Designing a Minibinder for a Pseudonocardia Peptidase C39 Domain

The target is a peptidase C39 domain-containing protein from Pseudonocardia.

Target sequence: MDELTPGTLLGRQVDGVSCGPSVLVVTAVLAGSGWPGVVADRFAAAQRTAHRQANRLWPRALGTTPWGMRAWLRRHAPAAGPFRIRPATRDALAAVPAAVGPVPLLVGSRWLPRHWVLVLGVDHDGRWRVYEPGSGRVRAFDPALLRRGDPAAVGGVLGWPRPWCLLLPAGRA

Starting design: MDEDELEFMEFIYKEIKKFMGEEVLKEFQREYKEYKKKNGVSESDEPDAFMLFYLQFIKKQLKKQ

This is the structural model for those sequences.
Amino acid sequence: MDELTPGTLLGRQVDGVSCGPSVLVVTAVLAGSGWPGVVADRFAAAQRTAHRQANRLWPRALGTTPWGMRAWLRRHAPAAGPFRIRPATRDALAAVPAAVGPVPLLVGSRWLPRHWVLVLGVDHDGRWRVYEPGSGRVRAFDPALLRRGDPAAVGGVLGWPRPWCLLLPAGRA
Amino acid sequence: MDEDELEFMEFIYKEIKKFMGEEVLKEFQREYKEYKKKNGVSESDEPDAFMLFYLQFIKKQLKKQ
């Protein structure tokens, strides 16, 4: 995980509705699932496959739901562990530094969920390393921006100002 | 619906109540109940149906402003 520093290019979402699938593929690779073995070379195809698998009944044009994300991870990346879907309350966000693996995070506008990103880890200074699929790169995010209520600064890093929910990796329930 | 799905629905209800008011929440809940009946929404389909209805309802509410 230390090699995934801010600025690192991991790969871009294939289109504006593929941020969820992009997060799914990166999560699976990081969990060492072997799915697919060479993400960087075939990332676009992997995204399209994950999109179809996670959005079985949910319209592709509307992105990927939290339960679609969770179901996909349970089936295709079980080594990442089971995930709990948690609303992005203060308490849920505070659980991120203790997470045992990467944390998918849904962000959006005040009233509309819009975009998936992936928290890769938390550095010694408390900043989160976040994969942002629109740029395809890892970014540094200061979670204090959420506590201070600086939506423009949050949006500048995460793409959107408001956290909506998290998929927290958990032990078996 | 499982525990996490129900928790997310409750989160949405609380947000509507807090920032749009009790009357808007009552309208939301009433119209969602009608939406489920009209569309024959099964329990297994309910998480998706809830989010589709939420998107429609919120867009309508935002147009009123």

All structures here are computed rather than measured, and every effect on binding is a judgment drawn from how a prediction model rates the interface.

The first step combines I12L in the binder's first helix with D48V in its third. By the model, this design is less likely to bind than the starting design, which remains the parent. Leu12 rests against target Trp164 just as Ile12 does. Val48 lies against target Leu57 and Trp58, but cannot make the hydrogen bond that Asp48 accepts from target Trp67. Elsewhere, binder Glu15 loses its salt bridge to target Arg110, and binder Tyr54 its hydrogen bond to the backbone of target Trp111. The lost polar contacts may explain the decline, though neither mutation can be blamed individually.

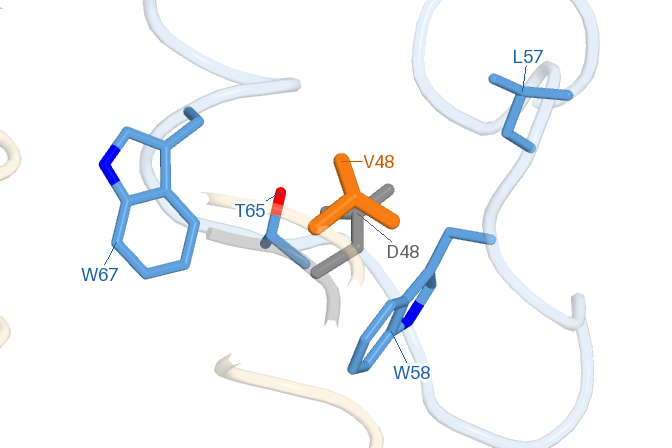
D48V is shown with target Leu57, Trp58, Thr65 and Trp67, with the old side chain in gray, the new one in orange and the target's residues in blue. Each close-up shows one of several predicted models, with close polar atoms joined by dashes; only those that persist from model to model count as bonds in the text.

Next, Y54L and I58L place two leucines in the third helix, and binding becomes much less likely in the model. In the parent, Tyr54 hydrogen-bonds to the backbone of target Trp111 and packs against target Trp164, while Ile58 leans on Trp111. The mutant cannot be placed on the target with confidence, so its contacts cannot be read. Leucine lacks both the reach and the hydroxyl of tyrosine, which makes position 54 a suspect. Both mutations are dropped.

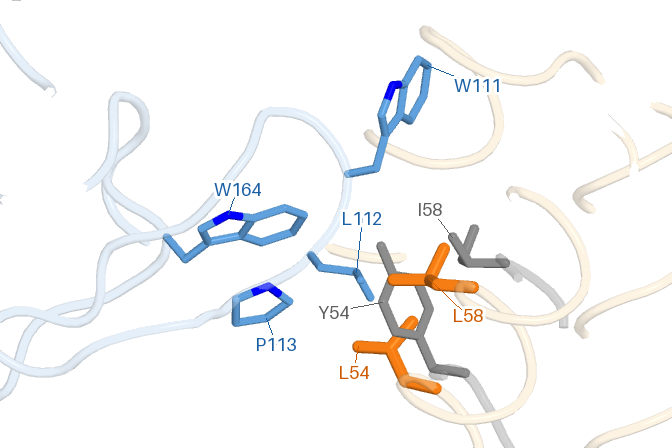
Y54L and I58L are shown with target Trp111, Leu112, Pro113 and Trp164.

Pairing D2N, in the binder's opening loop, with F19Y, in the first helix, gives a design predicted to be far less likely to bind. Asp2 forms a salt bridge with target Arg70, whereas neutral Asn2 only grazes it. Tyr19 keeps the contacts of Phe19 with target Arg110 and Trp111, and binder Asp48 slips off target Trp58. The missing charge pair is a plausible cause, but a cost from the added hydroxyl cannot be excluded. The parent is kept.

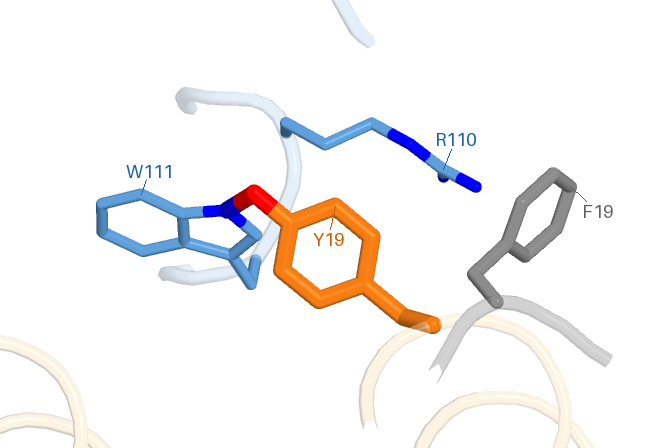
F19Y is shown beside target Arg110 and Trp111.

The following step makes D48N and Y54L, both in the third helix. The model again finds binding much less likely, and the pair is set aside. Asn48 stays against target Trp58 but hydrogen-bonds to target Thr65 instead of Trp67. Leu54 makes no lasting contact with the target, giving up both the hydrogen bond and the packing of the tyrosine. Two designs containing Y54L have now fared badly, although each carries a second mutation.

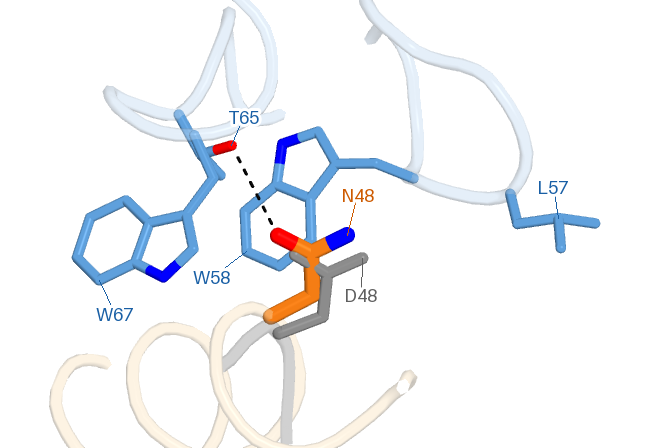
D48N is shown among target Leu57, Trp58, Thr65 and Trp67.

E15R reverses a charge in the first helix and leaves the design about as likely to bind, by the model. Glu15 forms salt bridges with target Arg110 and Arg162. Arg15 loses both and brings its positive charge close to Arg162, but it also packs against Arg162 and Trp164 and hydrogen-bonds to the backbone of target Pro163. The long side chain appears to recover through these contacts what it gives up in charge pairing. With no net gain, Glu15 stays.

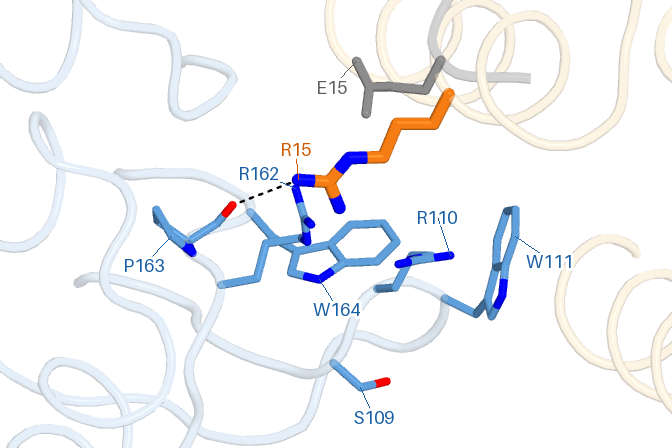
E15R is shown with target Arg110, Trp111, Arg162, Pro163 and Trp164.

With P47W, near the start of the third helix, the design is predicted to be much less likely to bind. Both proline and tryptophan touch target Trp67, so the larger ring finds no additional partner. Meanwhile binder Phe11 and Ile12 lose contact with target Trp164. The extra bulk may shift how the binder sits, disturbing the first helix. The mutation is discarded.

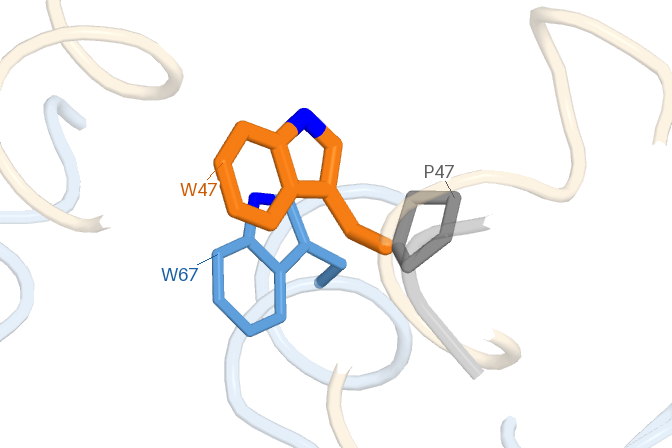
P47W is shown next to target Trp67.

L52W puts a tryptophan farther along the third helix and makes binding less likely in the model. Leu52 packs against target Trp58, and Trp52 keeps that contact while also reaching target Leu62. Across the interface, however, binder Glu15 loses its salt bridge to target Arg110. The contacts do not clearly account for the decline, but they show that touching more of the target is no guarantee of improvement. Leu52 is retained.

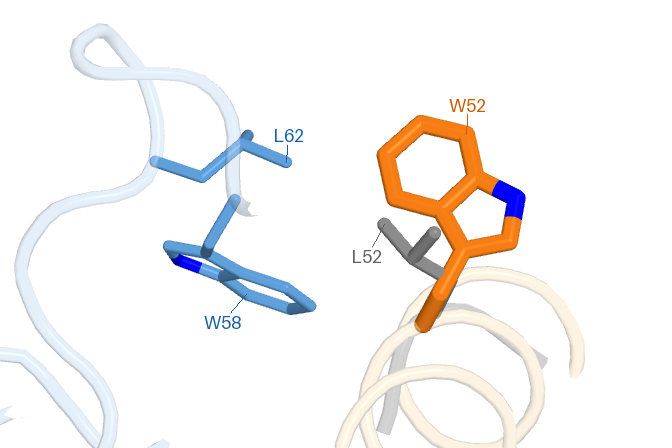
L52W is shown with target Trp58 and Leu62.

F11W enlarges an aromatic residue in the first helix, and the model judges the design more likely to bind. Phe11 packs against target Pro87 and Trp164. Trp11 preserves both contacts and extends to target Arg162, with no losses elsewhere. An indole ring offers a broad, electron-rich face that suits an arginine side chain, and this added contact probably underlies the gain. The F11W design becomes the parent.

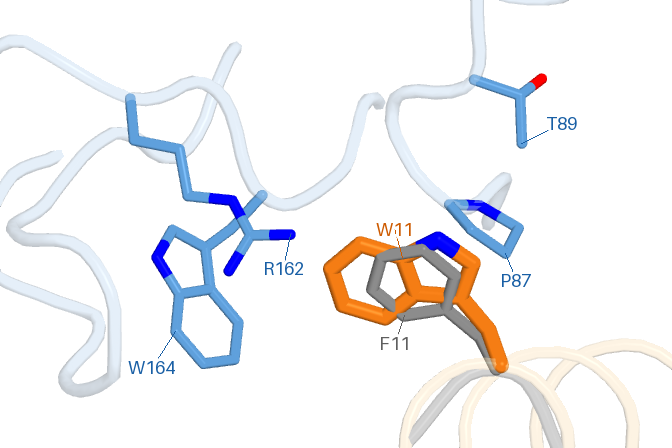
F11W is shown with target Pro87, Thr89, Arg162 and Trp164.

On this parent, Y54N in the third helix makes predicted binding far less likely. Asn54 only brushes target Leu112, and the tyrosine's contacts with the Trp111 backbone and Trp164 are gone. The losses spread: binder Trp11 leaves target Arg162, Asp48 exchanges target Trp67 for Thr65, and Ile58 leaves target Trp111. This single mutation isolates the importance of Tyr54, which is kept. Since asparagine is polar but short and leucine is nonpolar, the site seems to need reach and hydrogen bonding together.

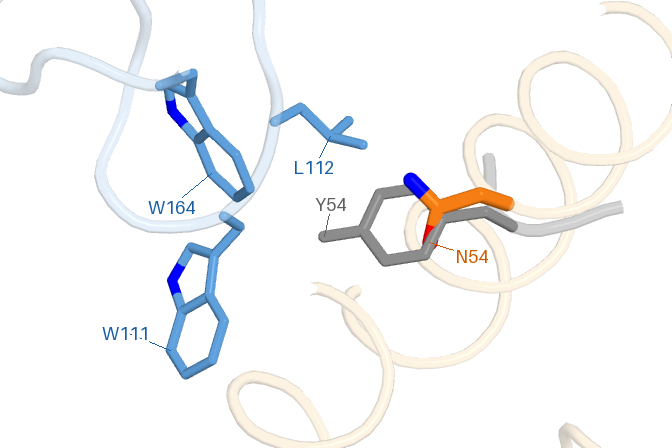
Y54N is shown with target Trp111, Leu112 and Trp164.

E15L removes the charge from position 15 in the first helix. By the model, the design is less likely to bind. Leu15 packs against target Trp111 and Trp164 in place of the salt bridges to Arg110 and Arg162, and binder Phe19 loses touch with Arg110. Given that arginine is tolerated here, a negative charge is not essential. The likelier lesson is that this spot needs a polar interaction of some kind, which leucine cannot supply. The parent is unchanged.

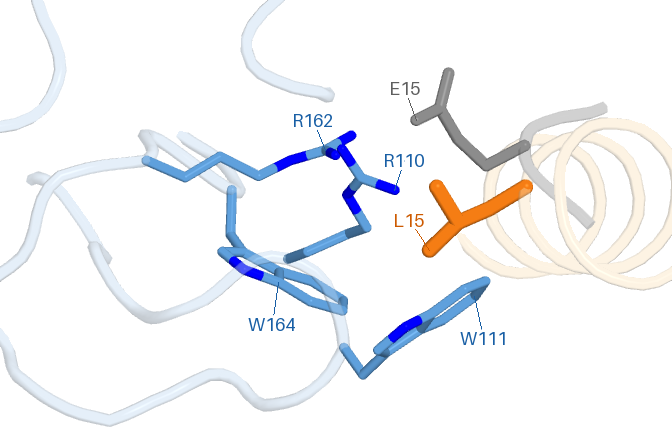
E15L is shown with target Arg110, Trp111, Arg162 and Trp164.

The next step joins E15D in the first helix to D48N in the third, and binding is more likely according to the model. The shorter Asp15 keeps both salt bridges, to target Arg110 and Arg162, and adds contact with target Trp111. Asn48 retains the packing on target Trp58 and the hydrogen bond to Trp67, and adds a hydrogen bond to the backbone of target Leu57. Its amide can donate as well as accept, which an aspartate carboxylate cannot. Neither mutation is tested alone, so they share the credit. Both join Trp11 in the new parent, and the result suggests that Y54L was the main liability in the earlier pairing with D48N.

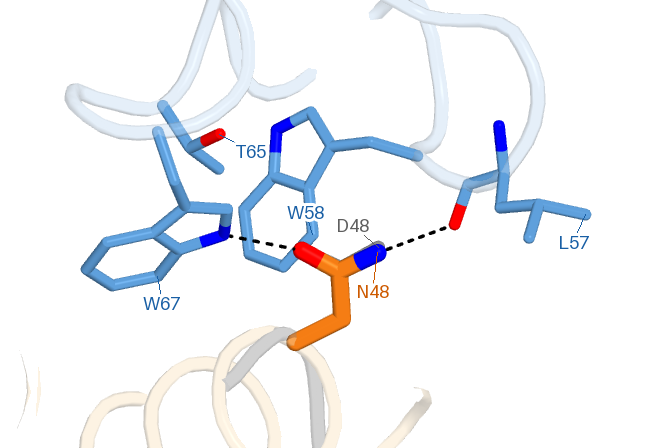
D48N is shown with target Leu57, Trp58, Thr65 and Trp67.

P47A, in the third helix, leaves the modelled likelihood of binding essentially unchanged. Ala47 touches target Trp67 as the proline does, and binder Glu5 also settles against that ring. Taken with P47W, this suggests that small size matters more here than the proline ring itself. The parent keeps Pro47.

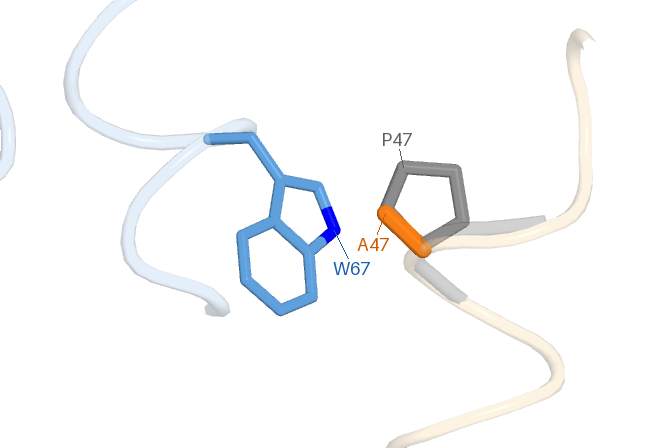
P47A is shown beside target Trp67.

At the neighboring position, E46K gives a design that the model finds less likely to bind. Neither glutamate nor lysine has a persistent contact with the target, and the only loss is the packing of binder Leu55 on target Trp58, so direct contacts explain little. A positive charge may be unwelcome near an arginine-rich surface, or less favorable at the start of a helix, where acidic residues tend to be stabilizing. Glu46 stays.

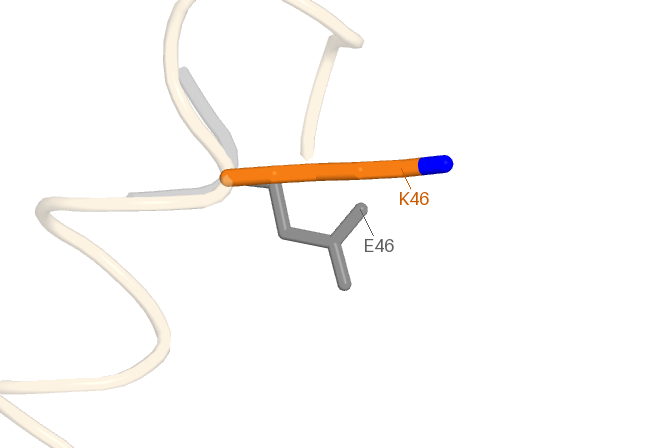
E46K is shown with no target residue near enough to be drawn.

Combining F8Y in the first helix with P47A in the third makes binding neither more nor less likely, by the model. Tyr8 lies against target Trp67, Pro87, Trp164 and Cys165, just as Phe8 does in the parent. Ala47 again keeps its contact with Trp67, joined by binder Glu5. Both mutations preserve the existing packing, and neither is adopted.

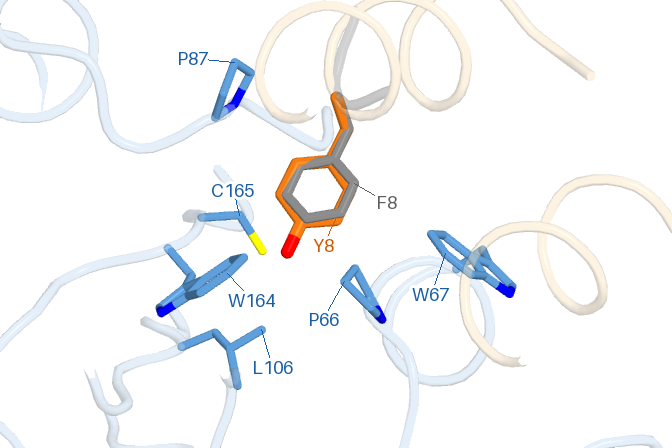
F8Y is shown with target Trp67, Pro87, Trp164 and Cys165.

F8Y by itself is likewise about as likely to bind as the parent in the prediction. The ring touches the same target residues, and its hydroxyl makes no new hydrogen bond to them. The aromatic ring appears to do the work at this position, so Phe8 is retained.

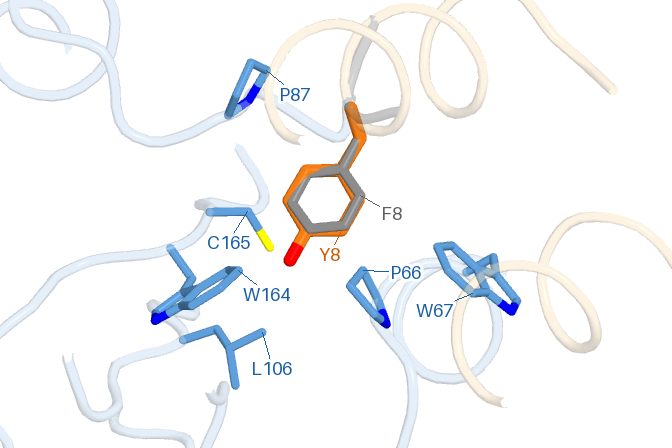
F8Y is shown among target Pro66, Trp67, Pro87, Leu106, Trp164 and Cys165.

L55H introduces a polar ring into the third helix, and the model rates binding as much less likely. Leu55 packs against target Trp58, whereas His55 contacts target Leu112 instead, as do binder Tyr54 and Ile58. Binder Asn48 loses its hydrogen bonds to target Leu57 and Trp67, and Ile12 leaves target Trp164. This pattern suggests that the leucine helps seat the helix, and that histidine lets it shift. The mutation is not kept.

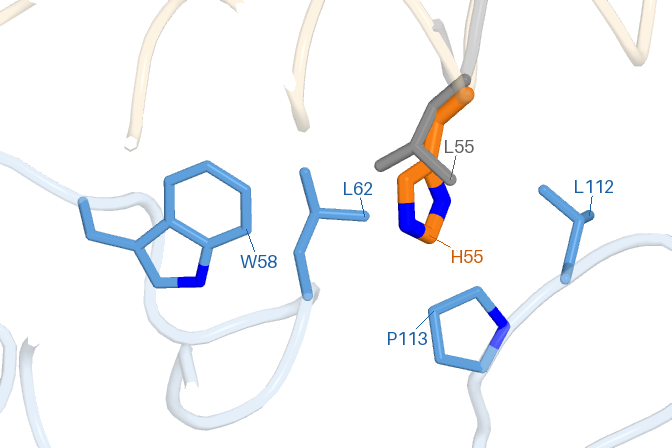
L55H is shown with target Trp58, Leu62, Leu112 and Pro113.

F8Y together with E46K yields a design that is far less likely to bind, by the model. Tyr8 keeps the packing of Phe8, Lys46 still has no stable partner on the target, and binder Glu5 gains contact with target Trp67. The single mutations point to E46K as the main liability, but the contacts do not explain why the pair fares worse than E46K alone. The parent stands.

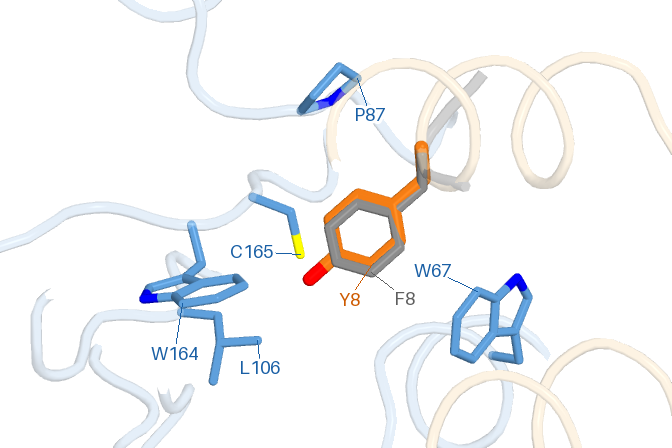
F8Y is shown with target Trp67, Pro87, Leu106, Trp164 and Cys165.

The best design overall carries F11W, E15D and D48N. By the model it is much more likely to bind than the starting design, and its interface is predicted with confidence.

Final design: MDEDELEFMEWIYKDIKKFMGEEVLKEFQREYKEYKKKNGVSESDEPNAFMLFYLQFIKKQLKKQ

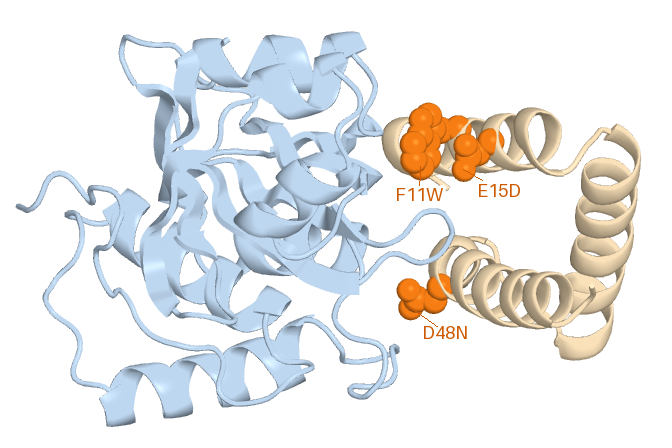
The final complex is shown with the target in pale blue, the binder in pale orange and the side chains that differ from the start as orange spheres.

For this target, the predictions favor a binder that covers exposed tryptophans with nonpolar side chains and meets the surrounding arginines with acids. Along the first helix, they favor an aromatic ring at position 8 against target Trp67, Pro87, Trp164 and Cys165, and tryptophan at 11 to reach Arg162. Binder Ile12 adds packing on Trp164, while Phe19 and Met20 cover Trp111. Acids at binder positions 2, 4, 5 and 7 pair with target Arg70, Arg84 and Arg86, though none is tested alone. Position 15 calls for a polar side chain, with aspartate bridging Arg110 and Arg162 in the best design.

Along the third helix, the predictions favor a small residue at 47, a hydrogen-bonding residue such as asparagine at 48, and tyrosine at 54 to link target Trp111 and Trp164. Binder Met51, Leu52 and Leu55 cover target Trp58, and Ile58 rests on Trp111. The changes to avoid, by the model, are shortening Tyr54, placing tryptophan at 47 or 52, and putting leucine at 15, histidine at 55 or lysine at 46.